# Substitutions in a minibinder against a Corynebacterium flavin reductase-like protein

The target is a flavin reductase-like domain-containing protein from Corynebacterium. Its binding site spans helices, strands and loops, mixing nonpolar and charged side chains.

Target sequence, possibly a single domain: MTMREEVTSAQLRSAAGMFPSGVTVVTTRANGVDYGMTISAFASLSLEPAMVMVSIESTSHTLPHLAPGKPIAVSVLSDVQLEHAVQFARHVDDRFAGVPIRREGPADVPVLEQAAAYFVGTVADWAQGGDHTIVTILVEDCGVDVTREPLHYHQGRLS

Starting binder, 65 residues: QRFAKLFQREPTPEEIAEAQAVVNEGFAKNGFPPFVYDPNADASERREMWKMLFGLADYYEEENQ

A model of the two together, with the target as the first chain:
């Protein structure tokens, strides 16, 4: 019996939760419809070419709209967007209702207006990571709002 | 911080209902439609939902103290 050799979900969540992160909302636009989902699994990837990445559940209904070549944006949430973190995590038809957005790039992808930072680009590739798909992003534009403080996520706390 | 301590495992329906009630009181005050947790979503989607729900519930409770 090898019970103590397997990592449980609780062990993994406990250890991973010690690493502080931000919170992002990943967005795209397809056939005139906006899509968005809350993602904490974000990281910078490359400086040359400029790339970032996000990890998305492979069964997500948003993932087909983020295939290689598709437009994508990432909004780094600010500390006034705690409700948006919940709004884009919920399972509803219109996650954008009441959410201030602006349009960026030639595909008019939504970017959340109150974000501390944003990235706009094109999906470069998918890579399998267990039950998740790593979406790599070629960054075509990015910026910060220096008047905004980022939203923090650490050990189950938003702050 | 009573909800953040629950992040290590999938919460019970009772824990979710409690956090949802806290969040929905704050949502009403801030002009958001009520949050309704979807227990039929895929496991990773459920995890993201309750992680954010619990984080906000704790935030609202601390803000009101």
């Amino acid at each position: 019996m090898t019970m103590r050799e397997e990592v449980t979900s609780a062990q993994l969540r406990s250890a991973a939760g010690m690493f502080p992160s931000g919170v992002t909302v990943v967005t795209t636009r397809a056939n005139g419809v906006d899509y968005g989902m809350t993602i904490s699994a974000f990281a910078s990837l490359s400086l040359e070419p400029a790339m970032v990445m996000v990890s998305i559940e492979s069964t997500s209904h948003t993932l087909p709209h983020l295939a290689p070549g598709k437009p994508i944006a990432v909004s780094v949430l600010s500390d006034v967007q705690l409700e948006h973190a919940v709004q884009f995590a919920r399972h509803v038809d219109d996650r954008f209702a009441g959410v201030p957005i602006r349009r960026e790039g030639p595909a008019d992808v939504p970017v959340l207006e109150q974000a501390a930072a944003y990235f706009v680009g094109t999906v470069a590739d998918w890579a399998q990571g267990g039950d998740h798909t790593i979406v790599t992003i070629l960054v075509e534009d990015c910026g910060v709002d220096v008047t905004r403080e980022p939203l923090h996520y650490h050990q189950g706390r938003l702050s | 911080q009573r909800f953040a301590k629950l992040f290590q495992r999938e919460p019970t329906p009772e824990e979710i209902a409690e956090a949802q009630a806290v969040v929905n009181e704050g949502f009403a005050k801030n002009g958001f439609p009520p949050f309704v947790y979807d227990p039929n979503a895929d496991a990773s989607e459920r995890r993201e939902m309750w992680k954010m729900l619990f984080g906000l519930a704790d935030y609202y409770e601390e803000e009101n103290q």

None of these binders has been made or assayed; all structures and outcomes are computed. Each variant is built on, and compared with, the best design so far, called the baseline. Substitutions are always in the binder.

## Glu45 to Gln, Tyr59 to Asn

In helix 3, Glu45 makes a backbone hydrogen bond to the like-charged target Glu57, and Tyr59 rests on target Leu82. What happens when both become amides?

Prediction: The modelled interaction gets much weaker, with no reliable binding pose. Lost cover for target Leu82 may contribute, but the two effects cannot be separated.

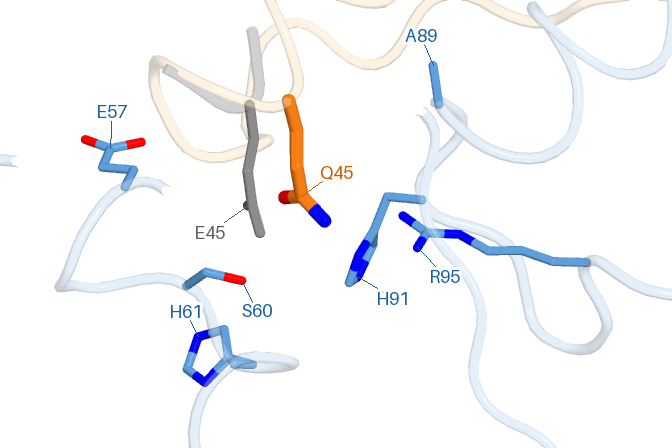
Glu45 to Gln, with the old side chain gray, the new one orange, and target residues including Glu57, His91 and Arg95 blue. Throughout, dashed lines are the polar contacts of just the one model drawn; only those that persist from model to model count as bonds in the text.

## Asn30 to Leu, Asp38 to Tyr, Asp42 to Leu

Asn30 in helix 2 grazes target Glu83, while loop residues Asp38 and Asp42 hydrogen-bond to target His91 and Thr59, respectively. How do more hydrophobic replacements fare?

Prediction: Predicted affinity is far lower, and the binder cannot be placed with confidence. Removing polar contacts is a plausible cause.

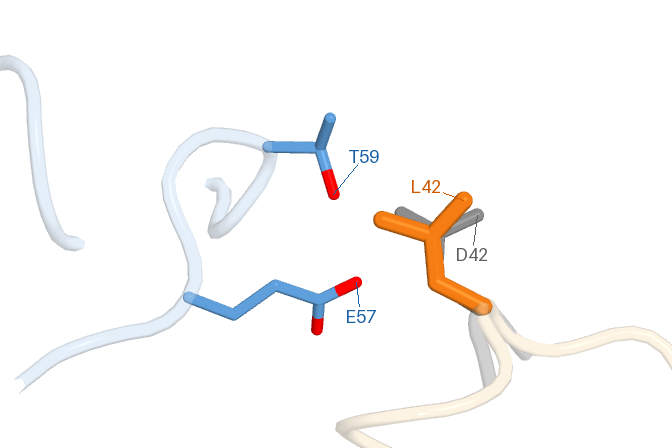
Asp42 to Leu, overlaid on the earlier pose beside target Glu57 and Thr59.

## Leu56 to Phe, Tyr59 to Arg

Both helix 3 residues touch target Leu82, and Leu56 also meets target Glu83 and Val86. What do a ring at 56 and a charge at 59 do?

Prediction: The variant underperforms in silico. Its pose is uncertain, so contacts cannot explain why.

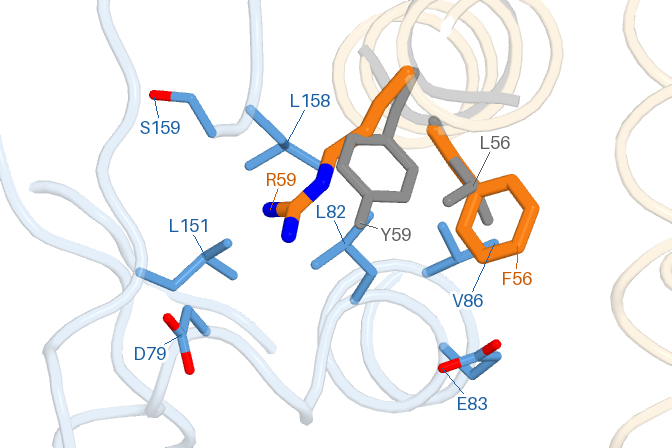
Leu56 to Phe and Tyr59 to Arg, near target Leu82, Glu83 and Val86.

## Phe35 to Gln, Asp42 to Ser, Gly55 to Ser

In the loop, Phe35 lies against target Val86 and Arg90, and Asp42 hydrogen-bonds to target Thr59. Gly55 in helix 3 skims target Gly156 and Leu158. What if all become neutral polar residues?

Prediction: Predicted affinity decreases sharply, and no dependable pose emerges. Lost aromatic packing or crowding at 55 could be responsible.

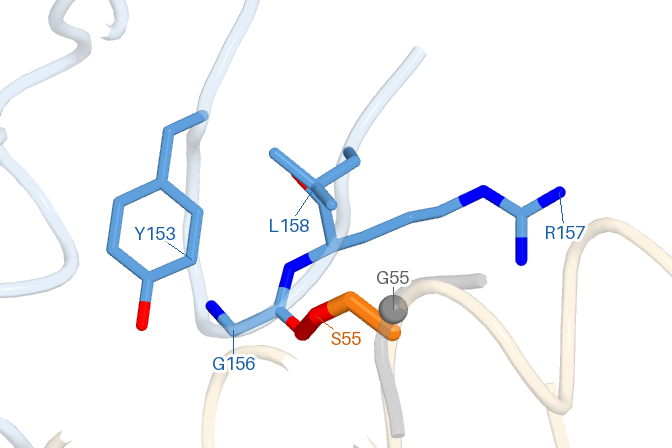
Gly55 to Ser, near target Tyr153, Gly156 and Leu158.

## Tyr59 to Arg

Tyr59 sits against target Leu82. How does arginine fare here on its own?

Prediction: Predicted affinity increases, and Arg59 enters the baseline. It keeps the Leu82 contact, probably through its aliphatic stem, while binder Asn30 gains a hydrogen bond to target Glu83. This implicates Phe56, perhaps too bulky, in the earlier paired result.

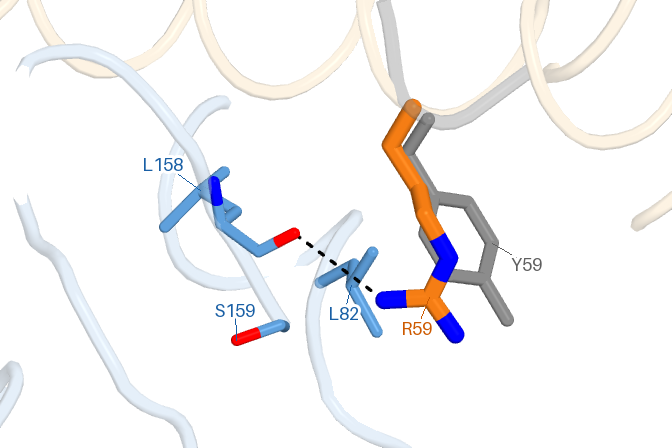
Tyr59 to Arg, beside target Leu82, Leu158 and Ser159.

## Asn30 to Arg, Ser44 to Gly, Glu48 to Met

Asn30 hydrogen-bonds to target Glu83. In helix 3, Ser44 brushes target Glu57, while Glu48 contacts target Thr38 and Ile39 and hydrogen-bonds to target Ser40. What follows from replacing all three?

Prediction: The modelled interaction gets much stronger, and all three are carried forward. Arg30 forms a salt bridge with target Glu83, Met48 settles against target Thr38 and Ala89, and Gly44 makes little contact. Charge pairing and avoiding a partly buried carboxylate may both help, though no substitution is isolated.

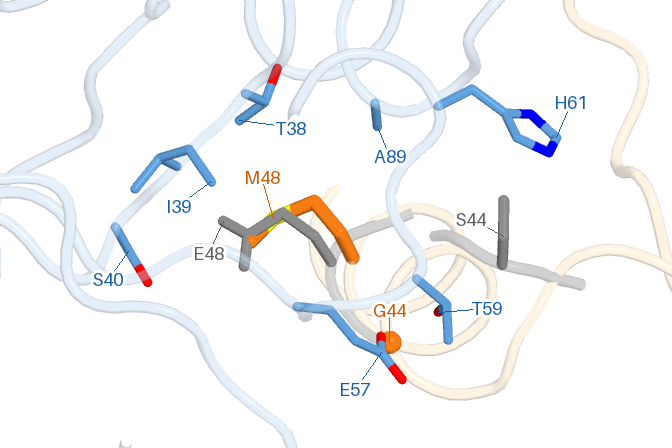
Glu48 to Met and Ser44 to Gly, with target Thr38, Ser40, Glu57 and Ala89.

## Ala43 to Glu, Gly44 to Ala

Early in helix 3, both residues only graze target Glu57. Do an added acid and methyl group matter?

Prediction: Predicted affinity is about the same, so the baseline stays. Ala44 leans on target Glu57, and Glu43 finds no lasting partner, suggesting a tolerant edge of the interface.

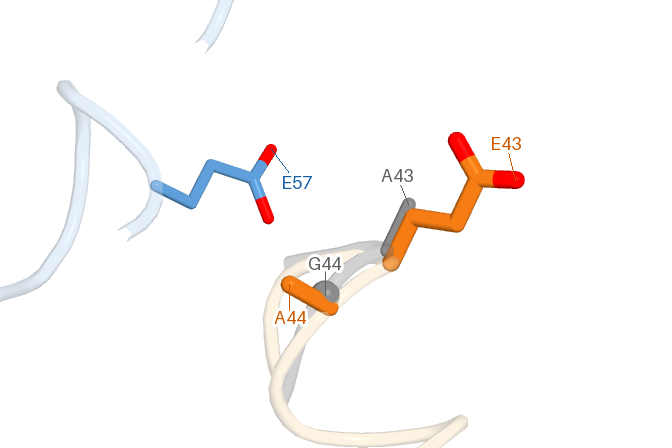
Gly44 to Ala and Ala43 to Glu, near target Glu57.

## Glu45 to Asp, Met48 to Ile

Glu45 touches target His91 and hydrogen-bonds to its backbone; Met48 contacts target Thr38 and Ala89. How do chemically similar replacements compare?

Prediction: They underperform by a wide margin in silico. Asp45 loses the His91 bond and lies by target Met37 and the negative Glu57, while Ile48 keeps only target Thr38. Side-chain reach probably matters at one or both positions.

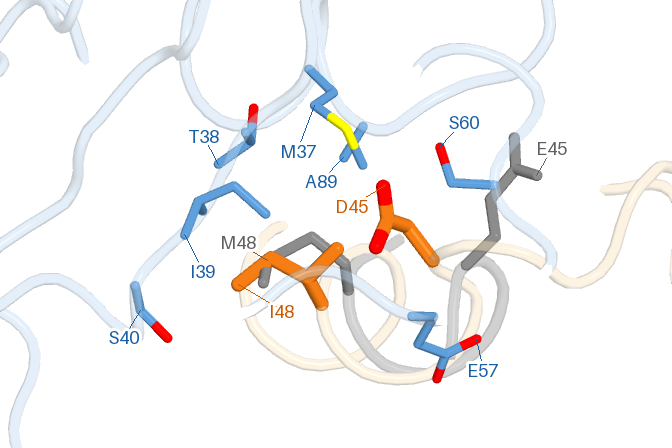
Glu45 to Asp and Met48 to Ile, with target Met37, Thr38, Glu57 and Ala89.

## Leu56 to Ala

Leu56 meets Leu82, Glu83 and Val86 on a target helix. What does trimming it to alanine do?

Prediction: The modelled interaction is essentially unchanged, and the substitution is not kept here. Ala56 touches only target Leu82, which binder Tyr60 now also contacts, possibly compensating.

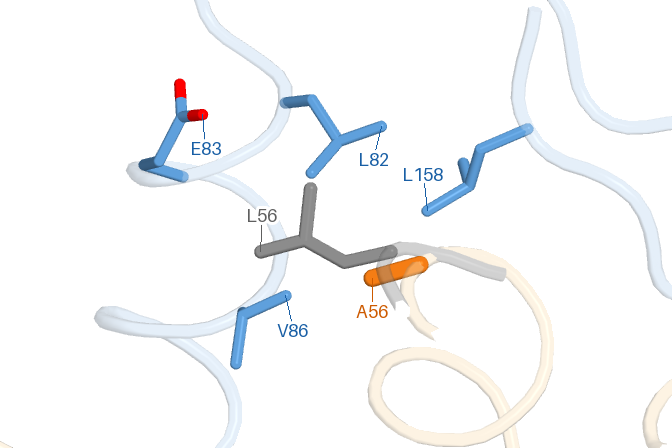
Leu56 to Ala, facing target Leu82, Glu83 and Val86.

## Gln1 to Pro

Gln1, at the binder's tip, has only glancing contact with target Arg157. What is the effect of proline?

Prediction: Predicted affinity holds roughly level, leaving the baseline in place. Pro1 makes the same faint contact, so this position seems to contribute little.

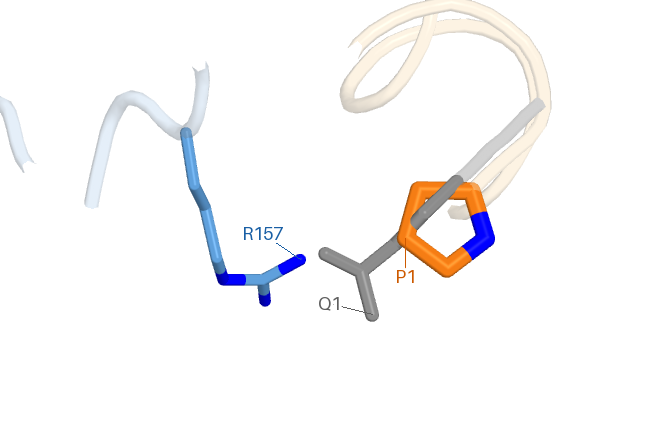
Gln1 to Pro, near target Arg157.

## Lys51 to Leu, Met52 to Phe

Midway along helix 3, Lys51 lies against target Tyr153, and Met52 nestles among target Thr38, Ala85, Val86, Tyr153 and Leu158. How do leucine and phenylalanine compare?

Prediction: Predicted affinity is much lower. Phe52 keeps those neighbors and adds target Val23, but Leu51 hardly reaches Tyr153. The rigid ring may fit less well than flexible methionine, or lysine's packing may be missed.

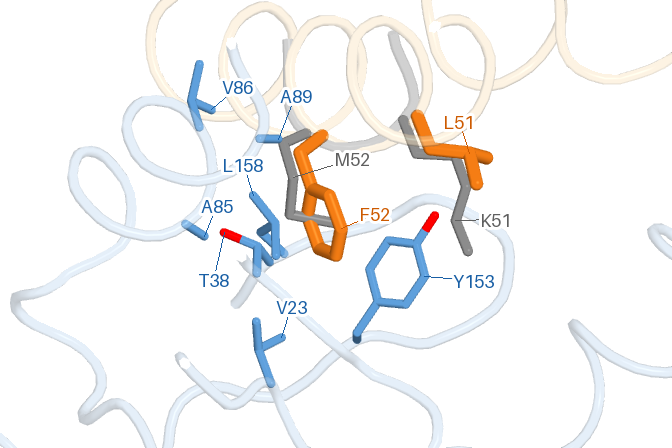
Met52 to Phe and Lys51 to Leu, among target Val23, Thr38, Val86 and Tyr153.

## Phe7 to Leu, Leu56 to Ala

Phe7 in helix 1 covers target Gln155 and Gly156, and Leu56 meets target Leu82, Glu83 and Val86. What if both shrink?

Prediction: This variant outperforms the baseline in silico and replaces it. Leu7 lightly touches target Arg13, Tyr153 and Gly156, and Ala56 keeps target Leu82. Since Ala56 alone is neutral, Leu7 probably supplies the gain, alone or in combination; the contacts do not show how.

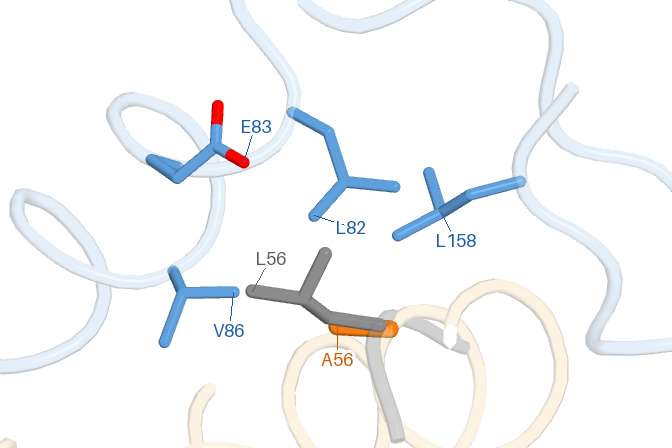
Leu56 to Ala, beside target Leu82, Glu83, Val86 and Leu158.

## Glu45 to Lys

Glu45 rests against target Arg90 and His91, hydrogen-bonding to the latter's backbone. What does reversing its charge do?

Prediction: Predicted affinity decreases steeply. Lys45 holds no stable contact, probably because it cannot accept that hydrogen bond and brings positive charge near target Arg90.

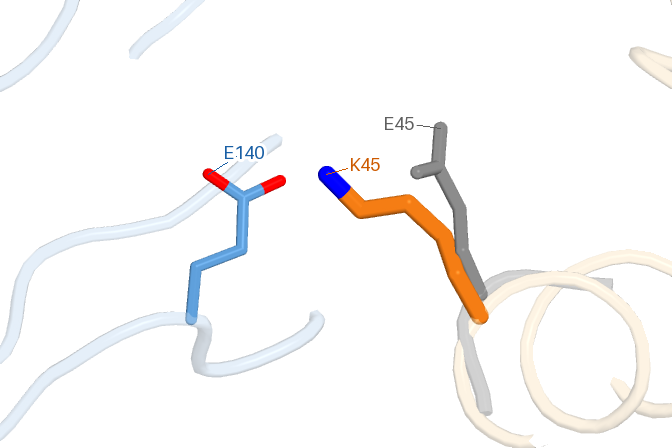
Glu45 to Lys, with the old binder overlaid on the new pose and target Glu140 drawn.

## Leu7 to Pro, Arg30 to Met

Leu7 skims target Arg13, Tyr153 and Gly156, while Arg30 pairs with target Glu83. How do proline and methionine fare in these helices?

Prediction: A far weaker modelled interaction results. Pro7 has no persistent contact, and Met30 scarcely reaches Glu83. The lost salt bridge, strain from proline in helix 1, or both could explain it.

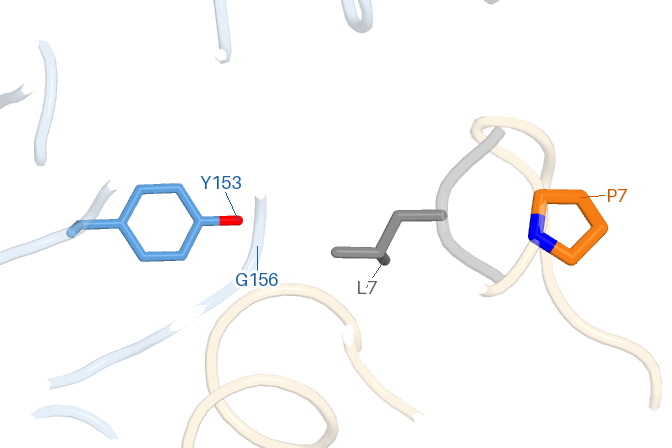
Leu7 to Pro, near target Tyr153 and Gly156.

## Phe35 to Leu

From the loop, Phe35 spans target Val86, Gln87 and Arg90. What changes with leucine?

Prediction: Predicted affinity is lower. Leu35 retains Val86 and Arg90 but misses Gln87, suggesting that a broad ring covers this target patch better.

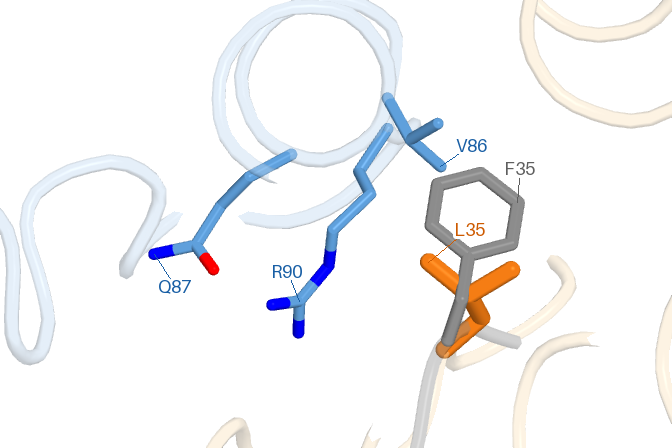
Phe35 to Leu, against target Val86, Gln87 and Arg90.

## Gln1 to Ser, Met49 to Gln, Arg59 to Tyr

Gln1 grazes target Arg157. In helix 3, Met49 contacts target Ala89 and Arg90, and Arg59 contacts target Leu82. What comes of changing them together?

Prediction: The variant greatly underperforms in silico. The binder shifts, and none of the new residues keeps a consistent contact. Undoing Arg59 and making position 49 polar are likelier causes than the change at the tip.

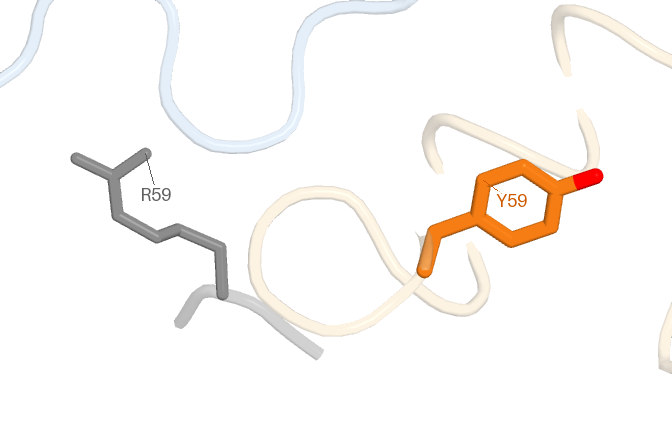
Arg59 to Tyr, with the old binder overlaid on the new pose and no target residue near enough to draw.

## Phe27 to Asp, Phe35 to Met, Asp38 to Lys

Phe27 in helix 2 lies on target Glu83 and Val86, Phe35 covers target Val86, Gln87 and Arg90, and Asp38 brushes that arginine. How does this combination compare?

Prediction: The modelled interaction gets far weaker, without a trustworthy pose. Losing both rings may hurt, as may placing like charges near target Glu83 and Arg90.

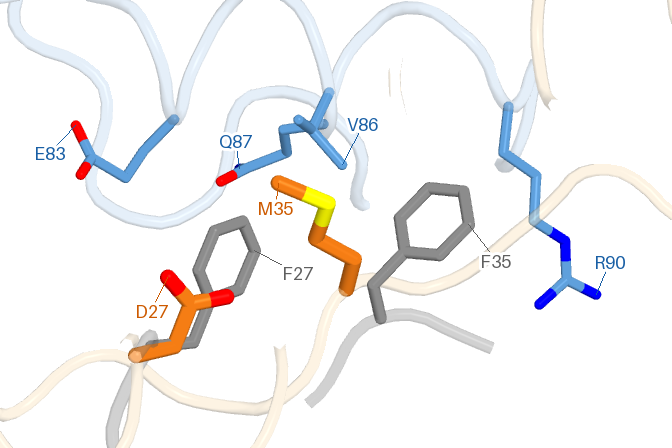
Phe35 to Met and Phe27 to Asp, overlaid on the earlier pose with target Glu83, Val86, Gln87 and Arg90.

## Arg59 to Lys

Arg59 leans on target Leu82. Does the choice of basic residue matter?

Prediction: Predicted affinity barely moves, and Arg59 stays. Lys59 makes the same contact, consistent with either long, positively charged side chain serving here.

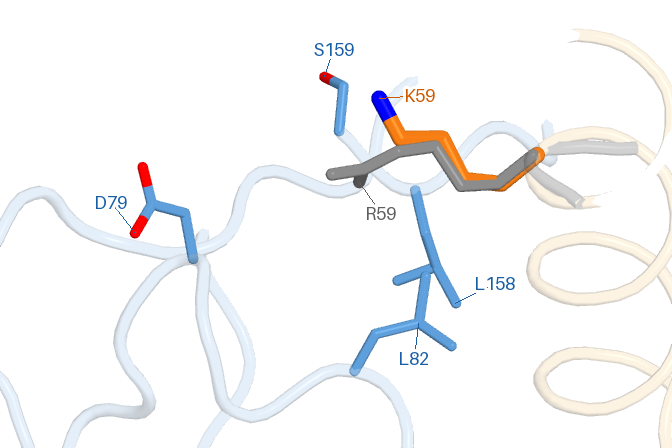
Arg59 to Lys, near target Asp79, Leu82 and Leu158.

## The resulting design and the target's preferences

The best design carries Phe7 to Leu, Asn30 to Arg, Ser44 to Gly, Glu48 to Met, Leu56 to Ala and Tyr59 to Arg. Its predicted affinity is far higher than the starting binder's, and its interface is modelled with confidence.

Final sequence: QRFAKLLQREPTPEEIAEAQAVVNEGFAKRGFPPFVYDPNADAGERRMMWKMLFGAADRYEEENQ

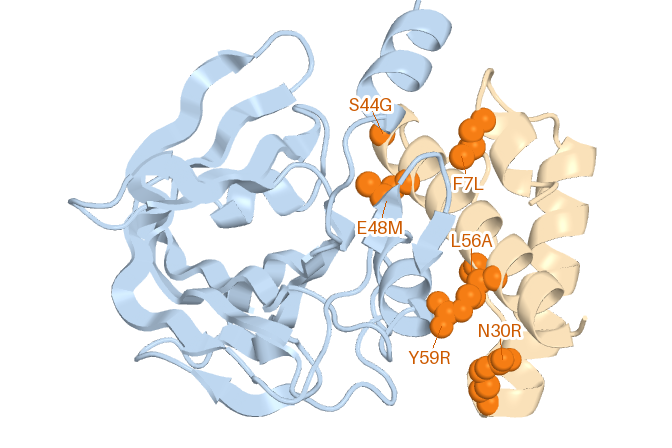
The final complex, with the target pale blue, the binder pale orange and the substituted side chains as orange spheres.

The predictions favor an interface built around binder helix 3. Flexible, nonpolar Met48, Met49 and Met52 cover the target surface around Thr38, Val86 and Ala89, with binder Lys51 against target Tyr153. Binder Phe27 and Phe35 add aromatic packing around target Val86. Among these positions, only 35 is varied alone, and it prefers the ring to leucine.

Around that core, the predictions favor glutamate at 45 to reach the backbone of target His91, arginine at 30 to pair with target Glu83, and arginine or lysine at 59 over target Leu82. Leucine at 7 with alanine at 56 is also favored, while binder positions 1, 43 and 44 tolerate some change.

They argue against lysine at 45 and phenylalanine at 56. Less certainly, because the evidence comes from combined substitutions, they discourage shortening Glu45, putting proline in helix 1, placing an acid opposite target Glu83, or exchanging the core methionines for branched, aromatic or polar residues.